Mutating a minibinder against RAB15 effector protein

This site on RAB15 effector protein poses a problem of mixed chemistry: hydrophobic side chains lie among polar and charged ones, across helices, strands and loops. A binder must cover part of that surface while compensating for the water it strips from polar groups.

The target sequence is: MGQKVSQEPNQENKADILVICDVFSQGVVFASQKLKEYLGFEDPQSKFRPCTDTLNEIFLLHFISFCVEKGVEERITTSKMTKQQSLLFGVDWVWTLSGSDKQVRLQIAVQSLQMADLPNDCVEVVGWDKEALLADEHFRNKTPFEKLEEFCTLVGHDCLGLFIMFGVPGKPKDIRGVLLESIRKDKQKNLLSGENLLRQFVLNTDSFLPTREMLEHCLSKKNGLKEVSKVYINFL

The starting minibinder, 83 residues long, is: MNLDELIEEARESLEDRFDSDDDGSDDSDEEIREKINELIMKLLKEVRKNKGLPPEEKEELRKLFKELFEFLPELRFRRRRRR

Structure prediction before any mutation:
């Protein structure tokens, strides 16, 4: 019930947002460090390998526990998609960052993948009714990249698309983030598919932007992320 | 069900969310959230079938998706049971 909006906005809104950026960034680092313990796992007989869904669950349990410990679980929320929603939207979970006034300030739609392995095999093989999915033209005709792109377009510019990669070629324990907007800019310039551009980004990029800086740019609406986004988001 | 019918059903479900706060049970809130989740999926499938939407309908859909999107089930730890 907002009867009256103060003409003197509380300048503490800037400090409030920075607290959320700090806790989110710390939480991502905490969860990434916990997950890193599992990314080097190898079964010599190839009978046991954590799929992307398992890695997502481990990562998110640690992240959410961190937010609860910091008392911000109502301001940094995680909404995990069902498997059918993930296949339809290209989104595995959504983070929602809210101000102390309970207004949504930013949403982050996440698609996770494993680049060191065959990242799409787990999604295609395990636990699906493939015949029903193949009968649905929407599942057959769009790549996961295109689905995430469509989802963010439907929700609007307040929703960032983010790829989180569990392991990259040559560095199987690295956890890295790539903004969808960074790849979309190159797609407009280079007629390659989004997946091919993402693969090229992974192979050619060694620069990082701290997660906190990424969030500060997104929340301040500065053009830093729109002009230069050719770096990994630092998750370690 | 066509796109207009889905939009109207989604609006009604959002209005029911406000009514569920009238001392409703936790089961009522969960049922509304699950209904909203299914509507989001149905809406996306219908939007993909209708490629030539006018700009004002696209904007109305964007606002609707944003509202529905805020009702996705949130991961949380189980609440303590009362003694």
């Amino acid at each position: 019930m907002g009867q009256k909006v103060s003409q003197e906005p509380n300048q503490e809104n800037k400090a409030d947002i920075l607290v959320i950026c700090d806790v989110f960034s710390q939480g991502v680092v905490f969860a990434s460090q916990k997950l890193k313990e599992y990314l080097g796992f190898e079964d010599p007989q190839s009978k046991f390998r954590p799929c992307t869904d398992t890695l997502n669950e481990i990562f998110l349990l640690h992240f959410i526990s961190f937010c609860v410990e910091k008392g911000v679980e109502e301001r940094i929320t995680t909404s995990k998609m069902t498997k059918q929603q993930s296949l339809l939207f290209g989104v595995d979970w959504v983070w929602t960052l809210s101000g102390s006034d309970k207004q949504v300030r930013l949403q982050i739609a996440v698609q996770s993948l494993q680049m060191a392995d065959l990242p799409n095999d787990c999604v295609e093989v395990v636990g699906w009714d493939k015949e029903a999915l193949l009968a649905d033209e929407h599942f057959r005709n769009k790549t996961p990249f295109e689905k995430l792109e469509e989802f963010c377009t439907l929700v609007g510019h307040d929703c960032l698309g983010l790829f989180i990669m569990f392991g990259v070629p040559g560095k199987p324990k690295d956890i890295r983030g790539v903004l969808l907007e960074s790849i979309r800019k190159d797609k407009q310039k280079n007629l390659l598919s989004g997946e091919n551009l993402l693969r090229q980004f992974v192979l050619n990029t060694d620069s990082f932007l701290p997660t906190r800086e990424m969030l500060e740019h997104c929340l301040s609406k500065k053009n830093g992320l729109k002009e230069v986004s050719k770096v990994y988001i630092n998750f370690l | 069900m066509n796109l207009d019918e889905l939009i109207e059903e989604a609006r009604e479900s959002l209005e029911d969310r406000f009514d569920s706060d009238d001392d409703g049970s936790d089961d009522s809130d969960e049922e509304i959230r699950e209904k909203i989740n299914e509507l989001i999926m149905k809406l996306l499938k219908e939007v993909r079938k209708n490629k030539g939407l006018p700009p004002e309908e696209k904007e109305e859909l964007r606002k609707l998706f944003k509202e529905l999107f805020e009702f996705l089930p949130e991961l949380r730890f189980r609440r303590r049971r009362r003694r």

All structures and outcomes here are computed from modelled interfaces, not measured. Each trial mutates the best binder so far, called the parent sequence.

Problem: What happens when the binder's second helix takes both Val47 to Arg and Arg48 to Trp?

Solution: Computed binding goes down. Val47 only grazes target Leu154, but Arg48 forms a salt bridge with target Glu150 and a hydrogen bond to the backbone of target Leu88. Tryptophan cannot keep that salt bridge, a plausible cost, though the variant has no reliable pose and neither mutation is isolated.

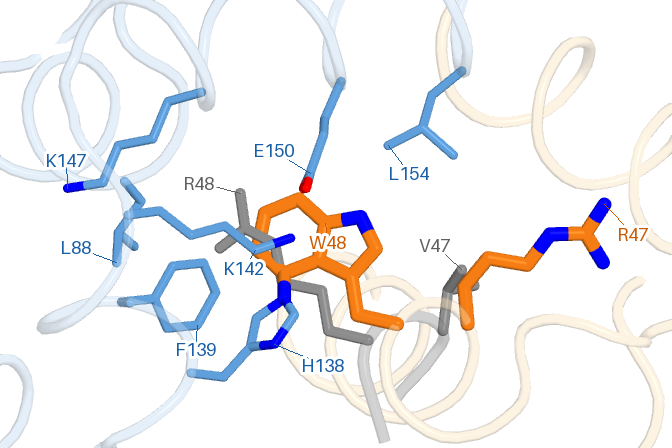
Val47 to Arg and Arg48 to Trp near target Leu88, Glu150 and Leu154, with old side chains gray, new ones orange and target residues blue. Dashes in these pictures mark polar contacts in a single prediction; the text follows the consensus of the predictions, so the two can differ.

Problem: How does Lys45 to His, in the second helix, fare with Phe69 to Trp, in the third?

Solution: The pair is predicted to be deleterious. Lys45 rests against target Leu88, while Phe69 nestles among target Met81, Val94 and Phe151. The larger indole may crowd this hydrophobic patch, but the model cannot place the variant with confidence.

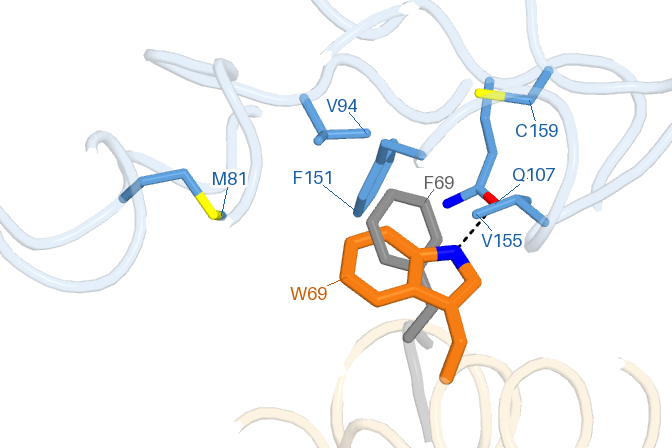
Phe69 to Trp near target Met81, Val94 and Phe151.

Problem: What does Glu74 to Leu do in the loop after the binder's third helix?

Solution: The variant is expected to be a weaker binder. Glu74 lies against target Thr77, and leucine yields no dependable pose. A greasy side chain may suit this polar neighbor poorly.

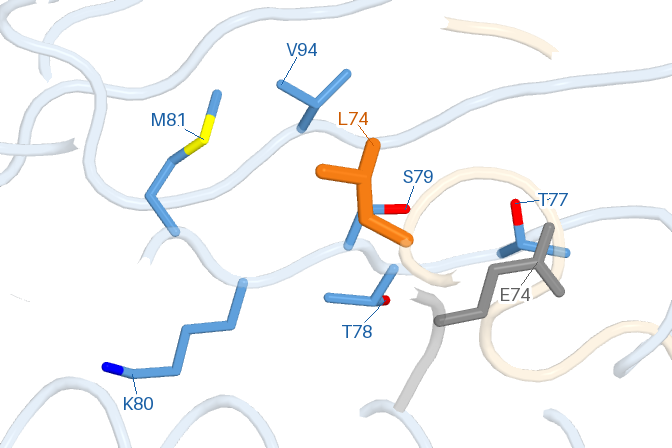
Glu74 to Leu, overlaid on the parent pose, near target Thr77 and Ser79.

Problem: What about Arg80 to Leu in the fourth helix?

Solution: It is predicted to be neutral, and the parent sequence stays. Neither side chain holds a lasting contact with the target, which probably explains the indifference. Binder Leu72 loses touch with target Met81 at no evident cost.

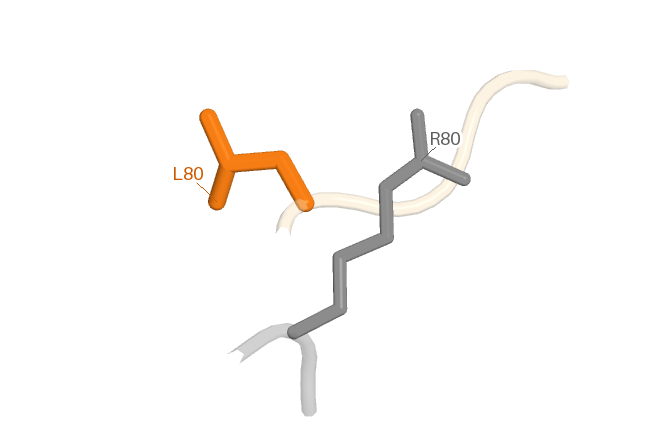
Arg80 to Leu, with no target residue close enough to draw.

Problem: Suppose two side chains trade places, through Phe69 to Leu and, in the loop, Leu72 to Phe?

Solution: The swap is inferior by the score. In the parent sequence both touch target Met81, with Phe69 also reaching target Phe151 and Leu72 target Ser79. No convincing pose emerges. Since composition is unchanged, the placement of hydrophobic bulk appears to matter.

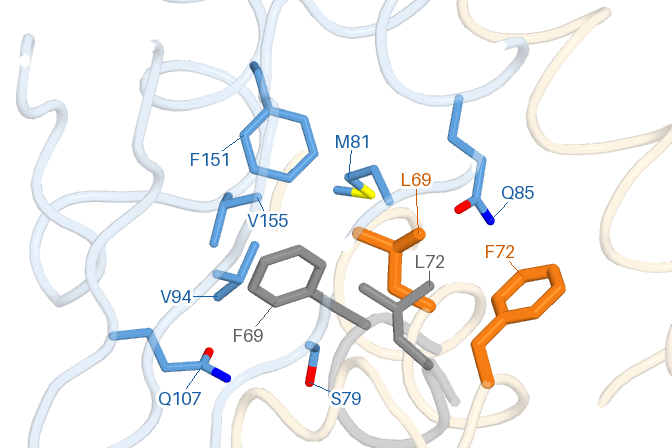
Phe69 to Leu and Leu72 to Phe near target Ser79, Met81 and Phe151.

Problem: What follows from adding a hydroxyl in the third helix, with Phe65 to Tyr?

Solution: The design is less likely to bind, by the model. Phe65 brushes target Leu154, whereas the tyrosine's position is uncertain. Its hydroxyl may lack a hydrogen-bond partner in these nonpolar surroundings.

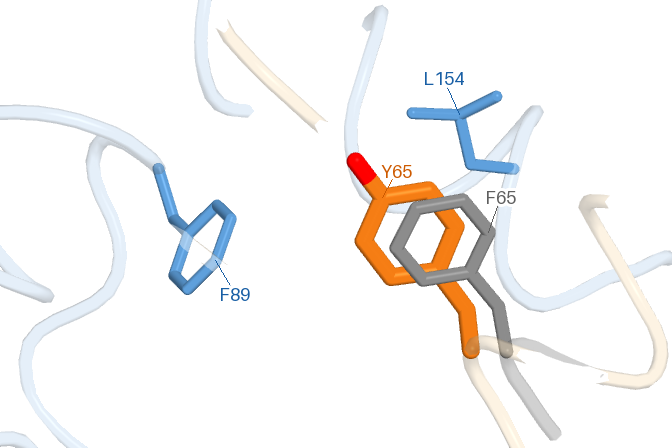
Phe65 to Tyr near target Phe89 and Leu154.

Problem: How does the loop respond to Leu72 to Val alone?

Solution: Computed binding falls. Leu72 contacts target Ser79 and Met81, which the shorter valine might not reach. Its branching could also alter the loop, and without a trustworthy pose both ideas remain open.

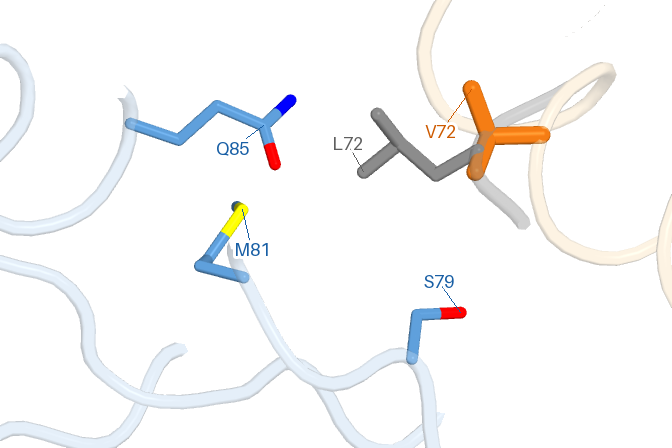
Leu72 to Val near target Ser79 and Met81.

Problem: What comes of Lys49 to Arg, in the second helix, together with Glu74 to Ser?

Solution: Computed binding is about unchanged, and neither mutation is kept. Arg49 hydrogen-bonds to target His138, which lysine only skims, and binder Asn37 gains a hydrogen bond to target Gln85. Ser74, however, meets target Thr77 more lightly than glutamate does. Gains and losses may cancel.

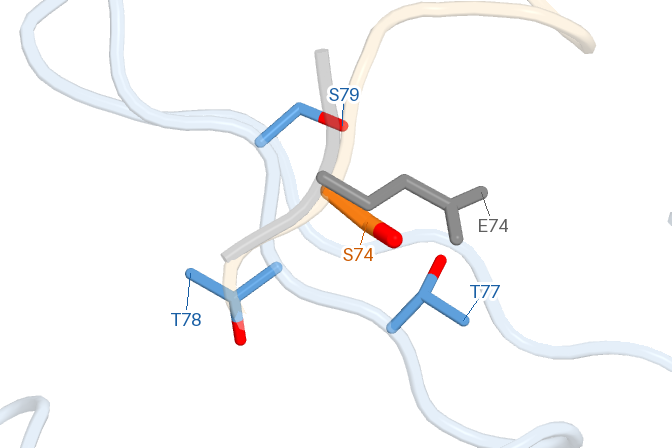
Glu74 to Ser near target Thr77, Thr78 and Ser79.

Problem: What is the effect of Met41 to Ser in the second helix?

Solution: The mutation is predicted to be deleterious. Met41 stretches along a target helix, against Gln84, Gln85 and Leu88. Small, polar serine probably cannot cover that surface, and the model finds no settled arrangement.

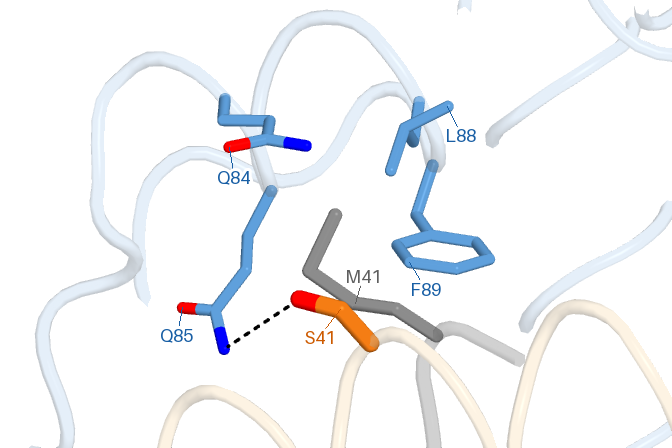
Met41 to Ser near target Gln84, Gln85 and Leu88.

Problem: How does Arg48 to Thr fare alongside Leu75 to Tyr in the loop?

Solution: A weaker binder is expected, with no reliable pose. Threonine cannot reproduce the salt bridge to target Glu150. Leu75 leans on target Ile64 and Lys80 and shares a backbone hydrogen bond with target Thr78, which a bulkier ring might disturb. Either mutation could be responsible.

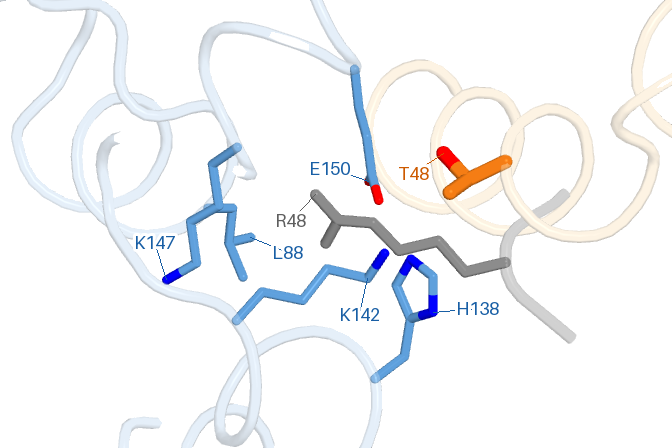
Arg48 to Thr near target Leu88, His138 and Glu150.

Problem: What about Asn37 to Leu, in the second helix, with Glu74 to Met?

Solution: This variant is inferior by the score. Asn37 sits at the edge of target Gln85, and Glu74 against target Thr77. Both mutations offer hydrophobic groups to polar partners, a possible mismatch, although the new contacts cannot be established.

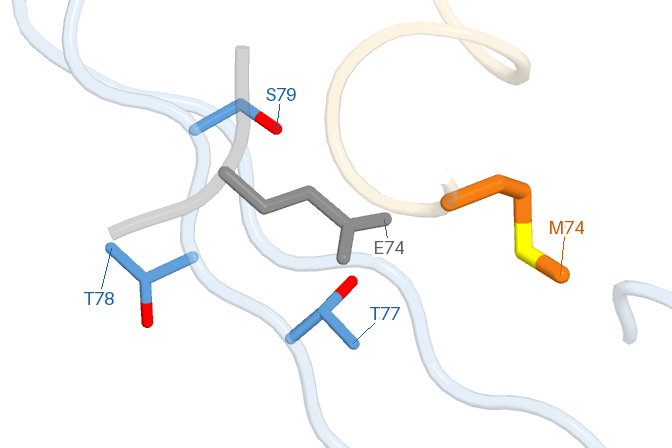
Glu74 to Met, overlaid on the parent pose, near target Thr77, Thr78 and Ser79.

Problem: What happens when the second helix takes Ile40 to Leu and Val47 to Arg?

Solution: Computed binding goes up sharply, and this becomes the parent sequence. Leu40 keeps isoleucine's contact with target Phe89, while Arg47 lies against target Leu154, which valine hardly reaches. The pose shifts: binder Phe65 meets target Phe151, binder Lys49 meets target His138, and binder Asn37 hydrogen-bonds to target Gln85, while binder Leu72 leaves target Ser79 and Met81. The gain may come from this reseating, and neither mutation earns sole credit. Arg47 also appears in the first trial, so its accompanying mutation evidently matters.

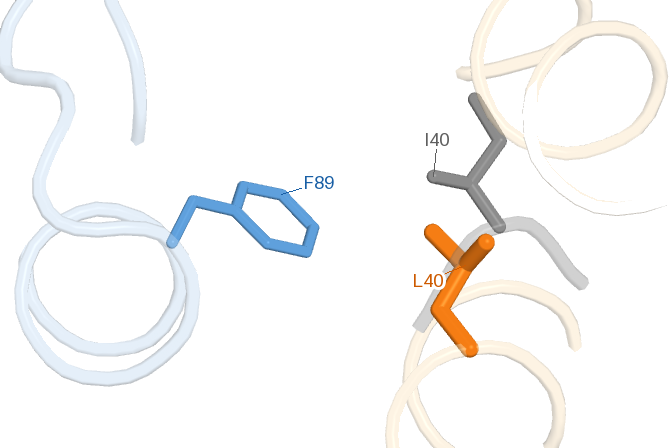
Ile40 to Leu beside target Phe89.

Problem: Where do Lys45 to Tyr and, in the fourth helix, Arg78 to His lead?

Solution: The design is far less likely to bind, by the model. Lys45 now forms a salt bridge with target Asp136, while Arg78 merely grazes target Gln107. Losing the charge pair is a reasonable suspect, but the mutations come together and the resulting pose is doubtful.

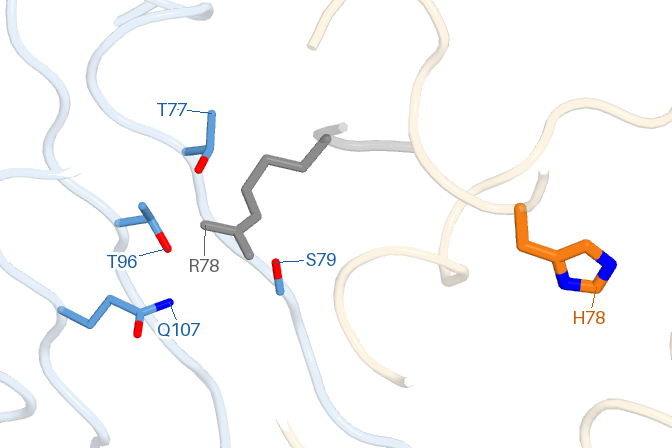
Arg78 to His, overlaid on the parent pose, near target Thr96 and Gln107.

Problem: What do Leu44 to Val, in the second helix, and Arg82 to Lys, in the fourth, produce?

Solution: The pair is predicted to be strongly deleterious. Leu44 fits against target Leu88, Phe89 and Glu150, whereas Arg82 has no consistent target partner. Shortening Leu44 is therefore the likelier cause, though there is no credible pose to check.

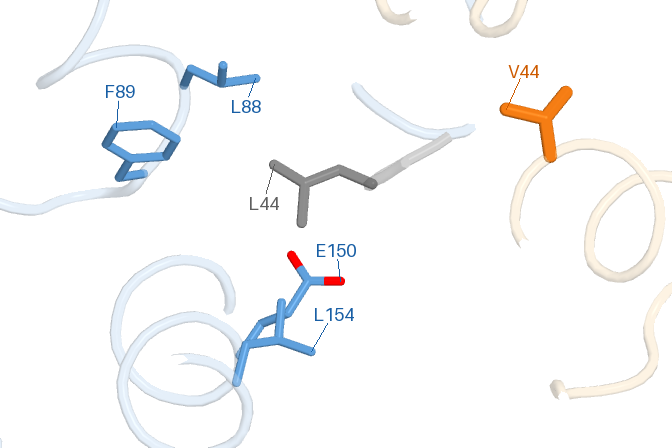
Leu44 to Val, overlaid on the parent pose, near target Leu88, Phe89 and Glu150.

Problem: How does Met41 to Glu fare?

Solution: A much weaker binder is expected. Met41 covers target Leu88, and the variant cannot be placed reliably. Burying a carboxylate against leucine is costly, and together with the serine trial this suggests a need for both length and hydrophobicity.

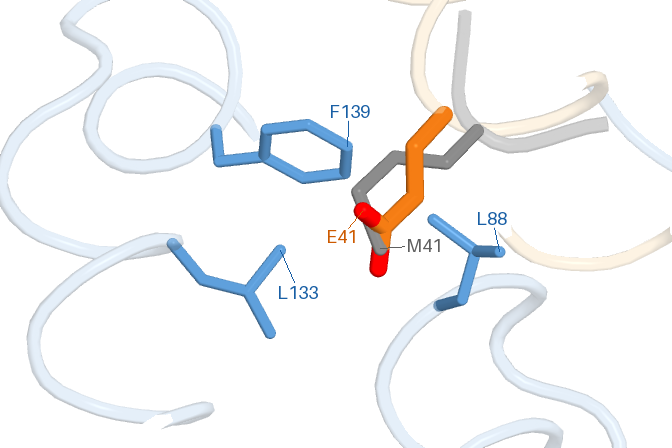
Met41 to Glu, overlaid on the parent pose, near target Leu88, Leu133 and Phe139.

Problem: And how does Arg78 to Met fare?

Solution: It is far superior by the score and joins the parent sequence. Where arginine scarcely reaches target Gln107, methionine settles against target Val104. A flexible, uncharged chain plausibly suits that hydrophobic spot and helps anchor the fourth helix.

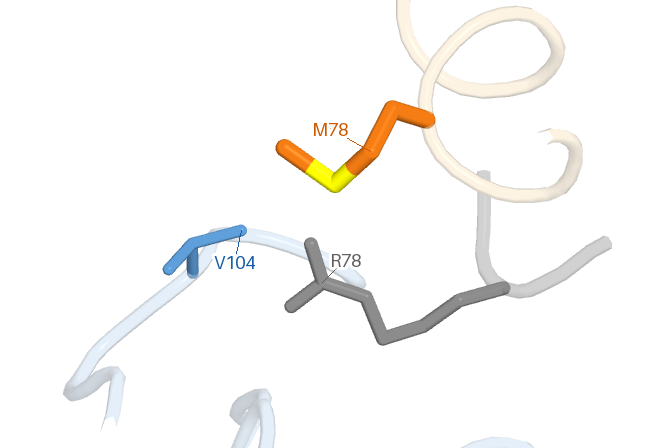
Arg78 to Met beside target Val104, with the old binder overlaid on the new pose.

Problem: What results from Lys58 to Arg and Phe69 to Tyr, both in the third helix?

Solution: Computed binding goes down, so the parent sequence stands. Position 58 makes no steady target contact in either form. The pose shifts, with Tyr69 keeping target Phe151 and gaining Val155 but losing the target's Met81 and Phe89. Binder Arg81 also parts from target Lys102. The hydroxyl may fit this hydrophobic patch poorly, although it is not tested alone.

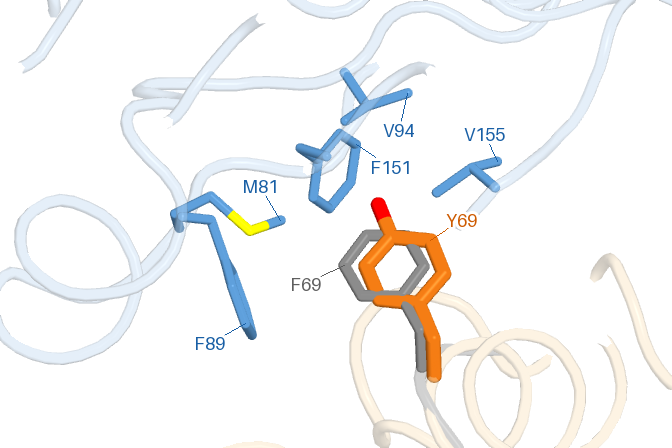
Phe69 to Tyr near target Met81, Phe89, Phe151 and Val155.

The best design carries Ile40 to Leu, Val47 to Arg and Arg78 to Met. It is expected to be a far stronger binder than the start, and its interface is modelled with confidence.

Its sequence is: MNLDELIEEARESLEDRFDSDDDGSDDSDEEIREKINELLMKLLKERRKNKGLPPEEKEELRKLFKELFEFLPELRFMRRRRR

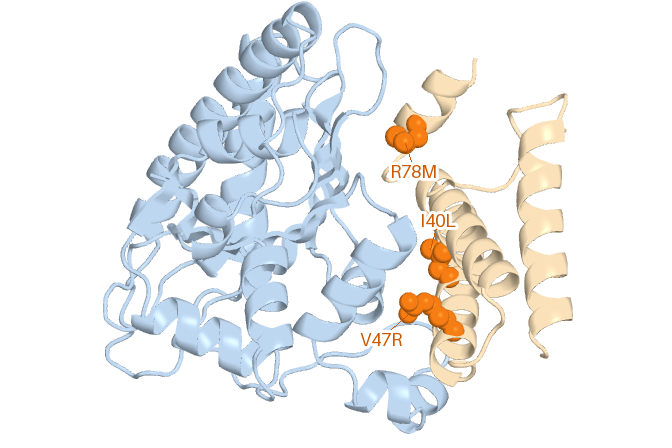
The final complex, with the target pale blue, the binder pale orange and the mutated side chains as orange spheres.

What does this target want? The predictions favor a closely fitted hydrophobic center: binder Leu40, Met41 and Leu44 over target Leu88 and Phe89, and binder Phe65 and Phe69 against target Phe89 and Phe151. They also favor a nonpolar chain at binder position 78, facing target Val104. Around this center, the best model has binder Arg47 and Arg48 forming salt bridges with target Glu150, while binder Asn37, Arg62 and Arg81 hydrogen-bond to the target's Gln85, Leu154 backbone and Ser98, respectively.

Single mutations argue against a small polar or acidic residue at binder position 41, a hydroxyl on Phe65, valine at 72 and leucine at 74. Paired mutations suggest, less firmly, keeping Leu44, Lys45, Arg48 and Phe69. Overall, the predictions favor hydrophobic groups where they meet a matching surface, with polar and charged partners preserved around the rim.